# Reworking a nanobody against the acidic face of a DUF503 domain-containing protein

One tyrosine stands out at this site: it is the only aromatic residue on a surface otherwise made of acids, small polar residues and a few greasy ones. It sits in a loop beside two strands whose edges carry threonine, valine and isoleucine, while glutamates and aspartates crowd around them. No lysine or arginine of the target lies in the site, so a binder meets a largely negative surface with narrow greasy patches.

The target is a bacterial DUF503 domain-containing protein, and the binder is a nanobody. Nothing here has been measured: the structures, the contacts and the effect of every change are all computed predictions.

Target sequence: MVVAVLELTLTFYAESLKDKRSVVKRVLSRARSEFNVSAAEVDELDNPGGAVVAFSSVGSDRRYLEGQIMKLEEFVDRLEIAEIVDAHRELLNL

Starting nanobody sequence: QVQLQESGGGLVQAGGSLRLSCAASGHISSNRVIGWFRQAPGKEREFVGAITLKDDSTSYADSVKDRFTISRDNAKNTVYLEMNNLKPEDTAVYYCAAGFAPRGRPPGVYNMFYWGQGTQVTVSS

Structure prediction before any mutation:
């Protein structure tokens, strides 16, 4: 069993935590609609100008999961909703 | 919470040098940058330079690139702005700030979430 994790640090313009939550919700919603992933904001929760979001998926094929999280990162980048500061990718054999 | 405090501002003659300090209280994630910005009277706050906490890489505005140097002391949780060959047009309130820099470009004002209160630098001719 393979678990893939993609963690993205994002920055964006927002005037308030309310505006930020809307931005993050859009990113997570768009990602879930295109990819079979679990998704959440995992850090920078009180920061109106940034967020850390994480995505995970499970499968049996490591190469497929690597390709999926690469495409997911590219998808988020091309949304033009937020800008990527940093990305961390991990695949776990369990 | 992170609090930032600038120090080292003052009055200096043209051609002189000054070192500003930005002391941080609290933890700053290694994925963040510390940036220096300045605001002259009647102008908008502008980027001066930044240091990335992950690898100490630096970037500078073109107007200061050969004259200003950013460094840091991890043990003291402090970032420095060394300003050399100062000119009257460098007169401004200098701010340090913490935030994120998008991949592939320097940070802007809107990328910063913690700001110091500023320190005045005045360069006389």
């Amino acid at each position: 069993m393979v678990v893939a994790v993609l963690e993205l640090t994002l920055t964006f313009y927002a005037e308030s935590l309310k505006d930020k939550r809307s931005v993050v919700k859009r990113v997570l919603s768009r990602a879930r609609s295109e990819f079979n992933v679990s998704a959440a904001e995992v850090d920078e929760l009180d920061n109106p100008g940034g967020a850390v979001v994480a995505f995970s998926s499970v499968g049996s094929d490591r190469r497929y999961l690597e390709g999926q999280i690469m495409k997911l990162e590219e998808f988020v980048d091309r949304l033009e909703i937020a800008e990527i500061v940093d990305a961390h990718r991990e695949l776990l054999n369990l | 919470q992170v609090q930032l405090q600038e120090s080292g501002g003052g009055l200096v003659q043209a051609g002189g040098s000054l070192r500003l300090s930005c002391a941080a209280s609290g933890h700053i994630s290694s994925n963040r940058v510390i940036g220096w910005f300045r605001q002259a009277p009647g102008k908008e706050r502008e980027f001066v330079g930044a240091i990335t906490l992950k690898d100490d890489s630096t970037s500078y505005a073109d107007s200061v690139k050969d004259r200003f140097t950013i460094s840091r002391d991890n043990a003291k949780n402090t970032v420095y702005l060394e300003m050399n060959n100062l000119k009257p047009e460098d007169t401004a309130v200098y701010y340090c700030a913490a935030g994120f820099a998008p991949r592939g470009r320097p940070p802007g004002v809107y990328n910063m979430f913690y700001w110091g209160q500023g320190t005045q630098v005045t360069v006389s001719s």

Residues are numbered sequentially along each chain, not by an antibody scheme. The distinctive tyrosine is the target's Tyr13, and the binder's Tyr110 packs against it. Most of the interface comes from the long third loop, CDR3. There Phe100 covers a patch around the target's Thr9 and Val85, Arg103 and Arg105 pair with Glu73 and Glu83, and Phe113 rests near Asn47. Arg32 in CDR1 and Lys54 in CDR2 form salt bridges with Glu44 and Asp86.

## N111D

The first mutant makes a single change in CDR3, and N111D is predicted to be strongly deleterious. In the working design, Asn111 hydrogen-bonds to the target's Thr11. With Asp111 the model no longer settles on a binding arrangement it trusts, so there are no new contacts to read. Asparagine and aspartate are nearly the same size, which makes charge the likely problem: the change adds a negative group opposite an acidic surface. Asn111 stays.

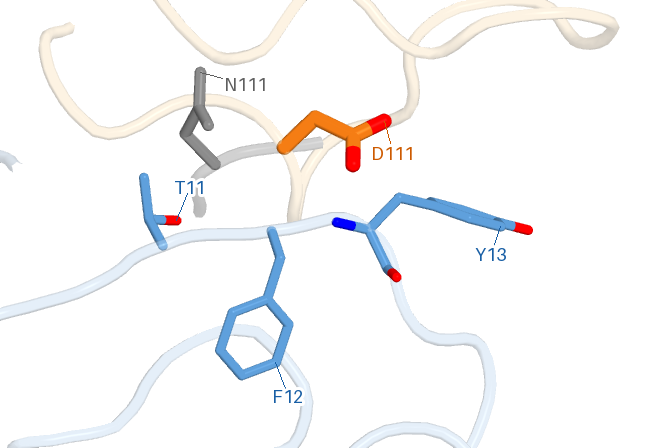
Close-up of N111D, with the old side chain in gray, the new one in orange and the target's Thr11, Phe12 and Tyr13 in blue. These views use one predicted model apiece and draw its polar contacts as dashes; the text follows the consensus of the predictions, so the two can differ.

## R32Y

In CDR1, R32Y is predicted to be beneficial, and the working design now carries Tyr32. Arg32 made a salt bridge with the target's Glu44. Tyr32 hydrogen-bonds to that same glutamate and also packs against it. The aromatic ring probably offers more contact surface while its hydroxyl keeps a polar link. Nearby, Asn31 now packs on Thr9, while the hydrogen bond from Asn111 to Thr11 disappears. Losing that bond is evidently tolerable here, which suggests that its loss alone does not account for the N111D result.

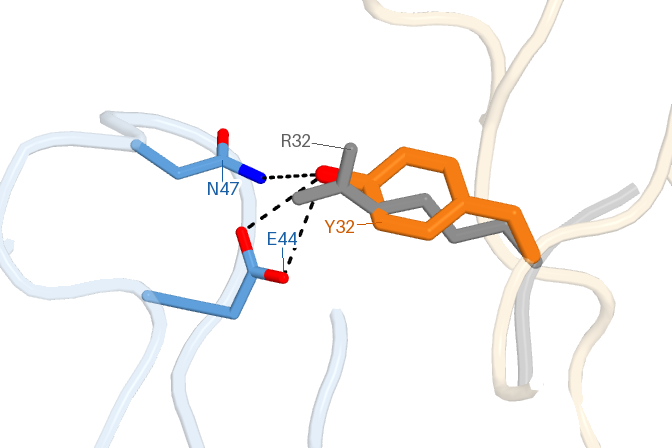
Close-up of R32Y beside the target's Glu44 and Asn47.

## P102D, R103I and R105K

This mutant changes three CDR3 residues together, and the combination is predicted to be strongly deleterious. Pro102 packs on the target's Thr11 and Glu83. Arg103 forms a salt bridge with Glu73, pairs backbone to backbone with Ile84, and packs on Ile84 and Val85. Arg105 forms a salt bridge with Glu83. None of the replacements appears in a reliable arrangement. A plausible reason is charge: Asp102 brings a negative group close to Glu83, and Ile103 cannot pair with Glu73. Lys105 at least keeps its positive charge, but the three effects cannot be separated. All three original residues remain.

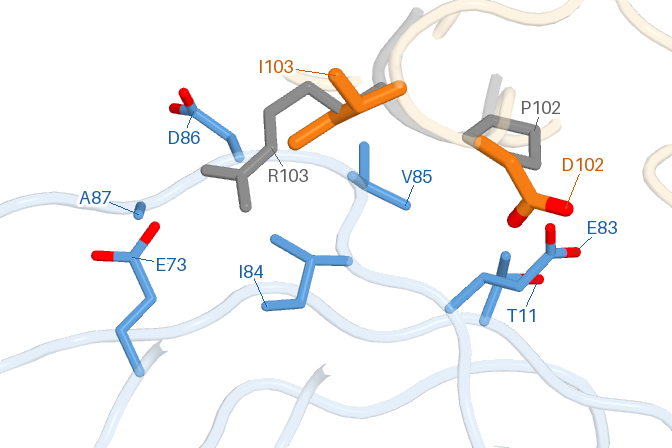
Close-up of P102D and R103I, laid onto the earlier design's pose, near the target's Glu73, Glu83 and Ile84.

## A101W

Placing a tryptophan in CDR3 through A101W is predicted to be strongly deleterious. Ala101 makes only glancing contact with the target's Val85, so little direct contact is at stake. Even so, the model finds no dependable placement for the mutant. The likeliest explanation is size, since tryptophan is far bulkier than alanine and may not fit where this part of the loop runs. Ala101 is kept.

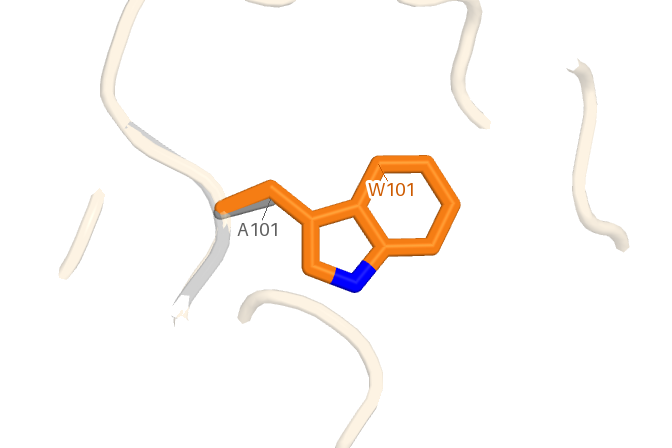
Close-up of A101W, where no target residue is close enough to be drawn.

## N31D

For N31D in CDR1, the change is predicted to be strongly deleterious. Asn31 hydrogen-bonds to the target's Thr9 and packs on it. Asp31 leaves the model without a credible bound arrangement. As at position 111, the swap barely alters size but adds a negative charge, which probably suits this acidic surface poorly. The working design keeps Asn31.

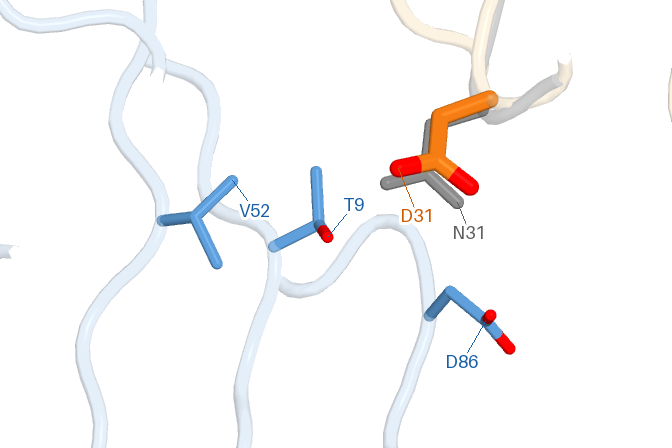
Close-up of N31D, laid onto the earlier design's pose, near the target's Thr9, Val52 and Asp86.

## D55Y

The CDR2 change D55Y is predicted to be neutral. Asp55 has no lasting contact with the target, and Tyr55 does little more than graze Asp86. With so little contact on either side of the swap, a small effect is unsurprising. It is not adopted, and Asp55 stays.

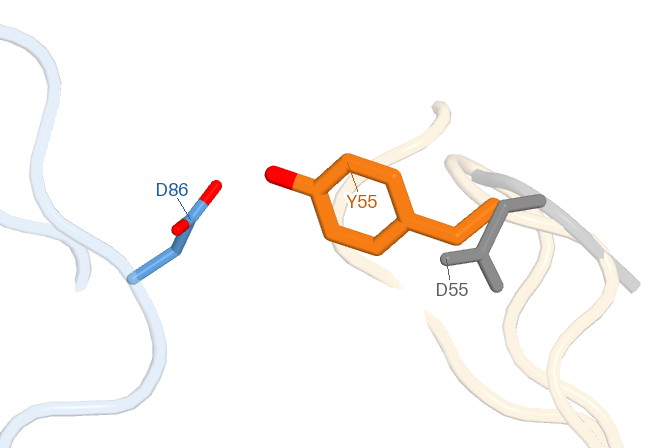
Close-up of D55Y beside the target's Asp86.

## Y32R and F100L

Here one change returns CDR1 position 32 to arginine while the other trims a CDR3 aromatic, and the pair is predicted to be strongly deleterious. Tyr32 hydrogen-bonds to and packs on the target's Glu44. Phe100 packs on Thr9, Thr11, Glu44, Gly50 and Val85. The mutant yields no trustworthy arrangement, so the contacts cannot show which change does the damage. Losing aromatic surface at both positions may contribute. Tyr32 and Phe100 both remain.

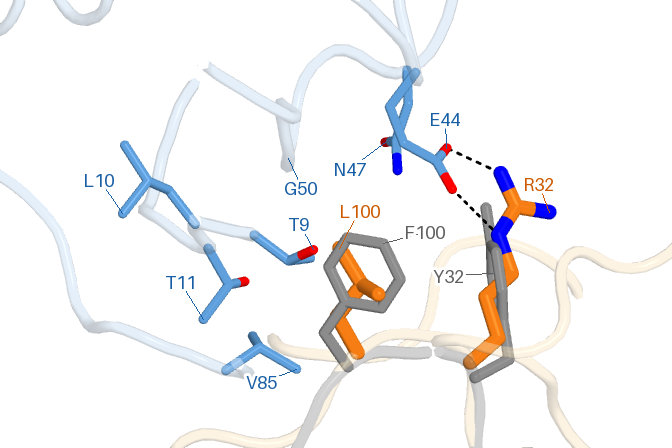
Close-up of Y32R and F100L near the target's Thr9, Glu44, Asn47 and Val85.

## N31R, F100L and P106K

Together, these changes in CDR1 and CDR3 are predicted to be beneficial, and all three enter the working design. Arg31 replaces Asn31's contacts with Thr9 by a salt bridge to the target's Asp43, and it packs on Asp43 and Val52. Leu100 keeps contact with Thr9 and Val85 but covers less than Phe100 did. Position 106 has no lasting contact before or after. The new charge pairing is the most visible gain, though no mutant isolates it. F100L, present in the preceding setback, is evidently acceptable in this setting.

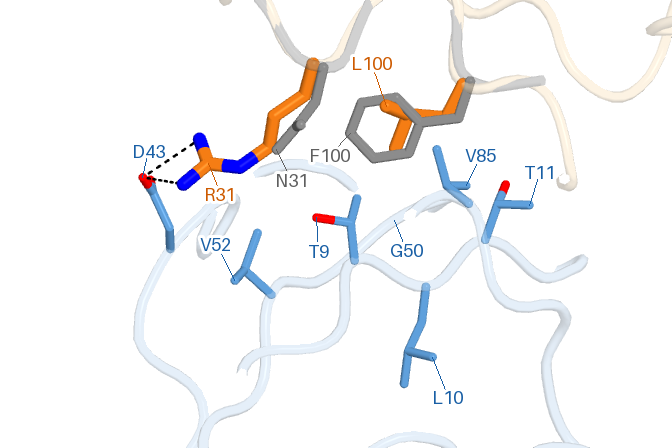
Close-up of N31R and F100L near the target's Thr9, Asp43, Val52 and Val85.

## D56G and G104R

One change in CDR2 and one in CDR3 make up this mutant, which is predicted to be beneficial; both are carried forward. Arg104 forms a salt bridge with the target's Asp77, where Gly104 had no steady contact. Position 56 touches nothing lasting in either form. Tyr110 also packs on Tyr13 again. The added positive charge opposite an aspartate is the likely source of the gain, but the contribution of D56G remains unknown.

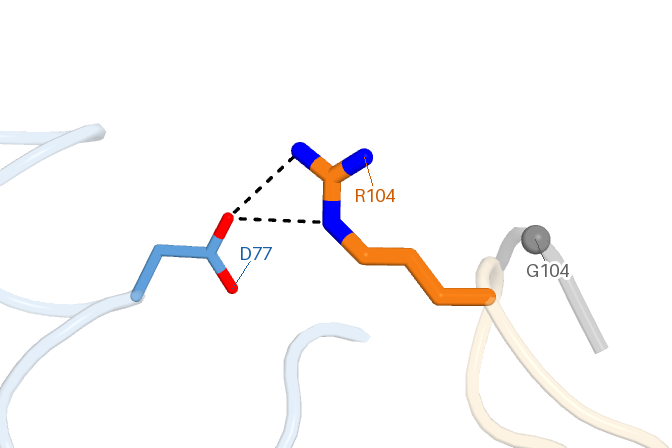
Close-up of G104R beside the target's Asp77.

## P102N and F113Y

Two CDR3 changes combine here, and the mutant is predicted to be strongly deleterious. Asn102 hydrogen-bonds to the target's Glu83 and packs on Val85, whereas Pro102 packs on Thr11 and Glu83. Tyr113 rests on Pro48 and Gly49, whereas Phe113 covers Asp46, Asn47 and Pro48. Elsewhere, Arg31 gains a salt bridge with Glu7, but Lys54 loses its pairing with Asp86 and Arg103 loses its pairing with Asp77. Those lost charge pairs may explain part of the drop, though not which change causes it. Pro102 and Phe113 stay.

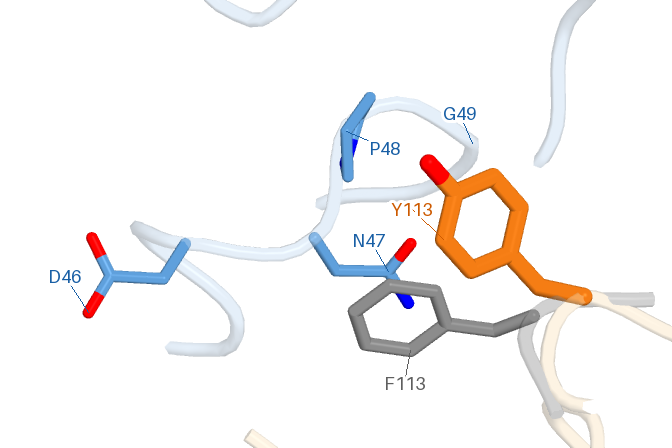
Close-up of F113Y near the target's Asp46, Asn47, Pro48 and Gly49.

## Y32H, P102T and F113V

This triple mutant, with one change in CDR1 and two in CDR3, is predicted to be strongly deleterious. Tyr32 now hydrogen-bonds to the target's Glu44 and Asn47 and packs on Glu44, while Pro102 and Phe113 hold the contacts just described. No replacement has a placement worth interpreting. Valine is smaller than phenylalanine and lacks its ring, so lost coverage near Asn47 is one possible cause among three. The working design is unchanged.

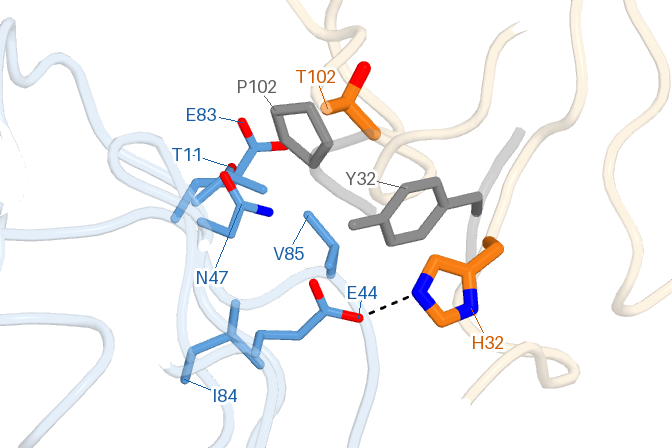
Close-up of Y32H and P102T near the target's Thr11, Glu44, Asn47 and Glu83.

## Y32Q and P102Y

Changing CDR1 and CDR3 at once, this pair is predicted to be strongly deleterious. Glutamine can still form hydrogen bonds but has no ring to lay against Glu44, which may matter at position 32. At position 102, a large tyrosine replaces a compact proline that touches Thr11 and Glu83. The bound arrangement is too uncertain to apportion the loss, and both original residues are retained.

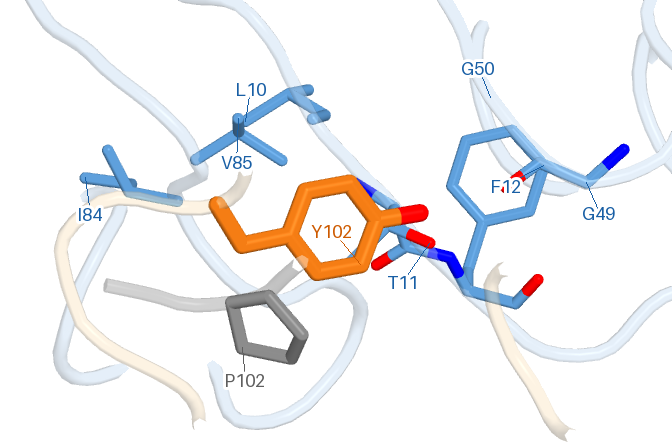
Close-up of P102Y, laid onto the earlier design's pose, near the target's Thr11, Gly50, Ile84 and Val85.

## L100F, R105K and F113Y

All three of these changes lie in CDR3, and together they are predicted to be strongly deleterious. Phe100 packs widely, on Thr9, Thr11, Glu44, Gly50 and Val85, but the hydrogen bond from Leu100's backbone to Thr11 is gone. Lys105 keeps the salt bridge with Glu83 but not the packing that Arg105 had. Tyr113 merely brushes Asn47. The weakened contact at 113 is the clearest loss, perhaps because the added hydroxyl suits that spot poorly. Leu100, Arg105 and Phe113 remain.

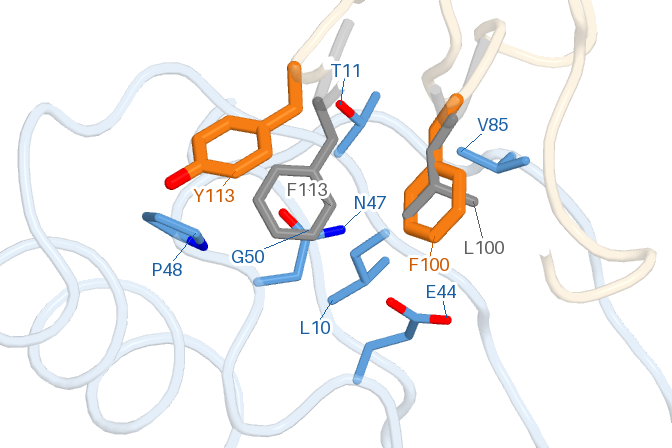
Close-up of L100F and F113Y near the target's Thr11, Glu44, Asn47 and Val85.

## A101P and F113L

Both changes fall in CDR3, and the mutant is predicted to be strongly deleterious. Ala101 only skims Val85, whereas Phe113 packs on Asp46, Asn47 and Pro48. Leucine is greasy but not aromatic, so it may cover that loop less well. Proline could also disturb the path of CDR3, and without a reliable arrangement the contacts cannot decide. Neither change is kept.

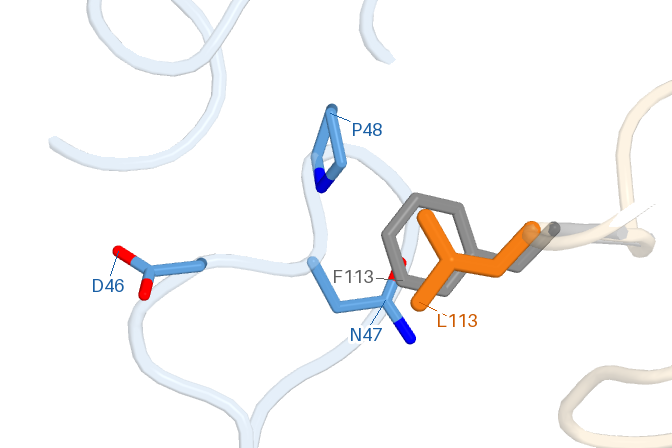
Close-up of F113L near the target's Asp46, Asn47 and Pro48.

## P102K and R103I

For this CDR3 pair, the combined effect is predicted to be strongly deleterious. Lys102 makes real contacts: it packs on Glu83 and Val85, and its side chain hydrogen-bonds to the backbone of Ile84. Arg103, however, had salt bridges with Glu73 and Asp77 and a backbone pairing with Ile84, while Ile103 keeps no steady contact. Arg104 also loses Asp77. An uncharged isoleucine cannot replace those salt bridges, which probably outweighs what lysine gains. Pro102 and Arg103 stay.

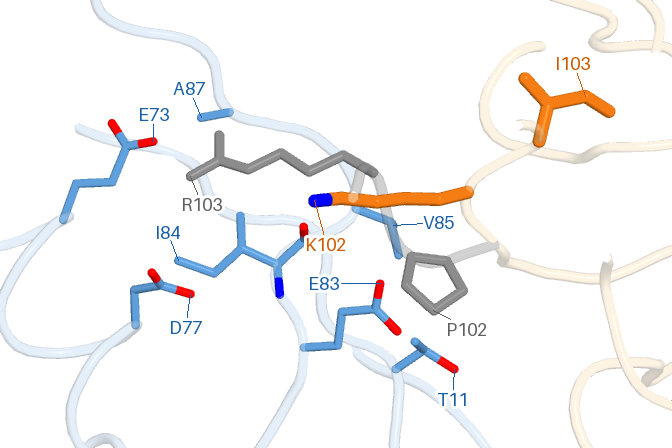
Close-up of P102K and R103I near the target's Glu73, Asp77, Glu83 and Ile84.

## L100N, P102S and Y110K

These three CDR3 changes are, as a set, predicted to be strongly deleterious. Leu100 packs on Thr9, Glu44, Gly50 and Val85, Pro102 on Thr11 and Glu83, and Tyr110 on Tyr13. The mutant has no dependable bound arrangement. Polar asparagine is probably a poor substitute for leucine on the greasy patch, though the other two changes may matter as much. All three original residues remain.

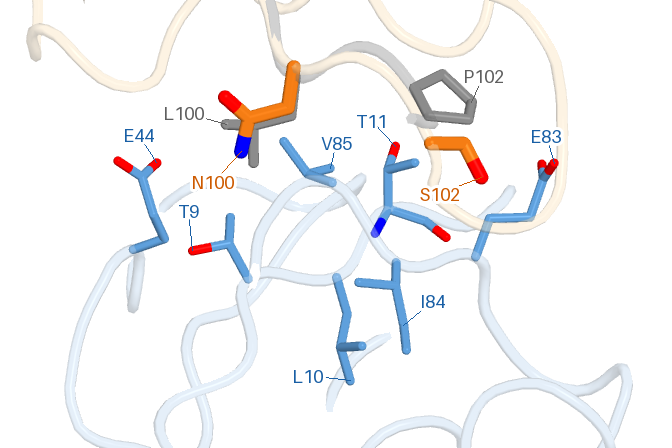
Close-up of L100N and P102S near the target's Thr9, Thr11, Glu83 and Val85.

## The resulting design

The best design overall is the one that carries N31R, R32Y, D56G, F100L, G104R and P106K. It is predicted to be far better than the starting nanobody, with a confidently modelled interface.

Final nanobody sequence: QVQLQESGGGLVQAGGSLRLSCAASGHISSRYVIGWFRQAPGKEREFVGAITLKDGSTSYADSVKDRFTISRDNAKNTVYLEMNNLKPEDTAVYYCAAGLAPRRRKPGVYNMFYWGQGTQVTVSS

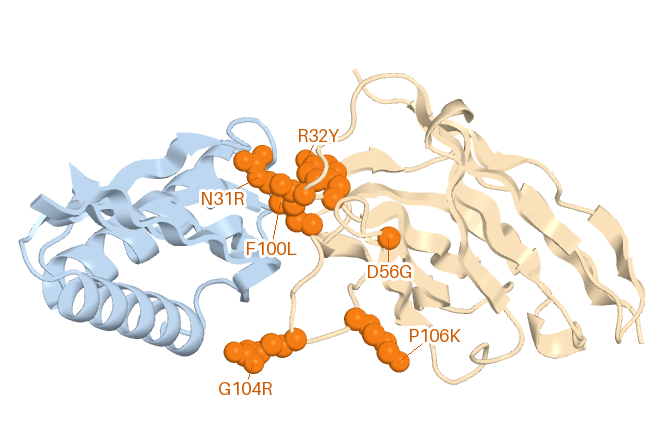
The whole final complex, with the target in pale blue, the binder in pale orange and the side chains that differ from the start as orange spheres.

## What this target wants from a binder

The predictions favor positive charge placed opposite the target's acids. Arg103 facing Glu73 and Asp77, Arg105 facing Glu83, Arg104 facing Asp77, Arg31 facing Asp43 and Lys54 facing Asp86 carry this theme. Isoleucine at 103 fails in both combinations tried, and lysine at 105 appears only in failing groups, so neither position has been tested alone. Added negative charge is best avoided: aspartate fails by itself at both 31 and 111.

Charge is not the whole answer. At 32, tyrosine is predicted to beat arginine in a direct swap, so an aromatic that can also hydrogen-bond suits Glu44 and Asn47. Position 100 wants a greasy side chain, and both phenylalanine and leucine occur in workable designs. Phe113 is worth keeping over the Asp46 to Pro48 loop, since tyrosine, valine and leucine all sit in failing combinations. Tyr110 is a sensible partner for Tyr13, though its only replacement came with other changes.

Pro102 merits caution: every substitute tried there accompanies a strong predicted loss, but never alone. Ala101 should stay small, as tryptophan fails there by itself. Position 55 in CDR2 looks tolerant, and is a poor place to seek large gains.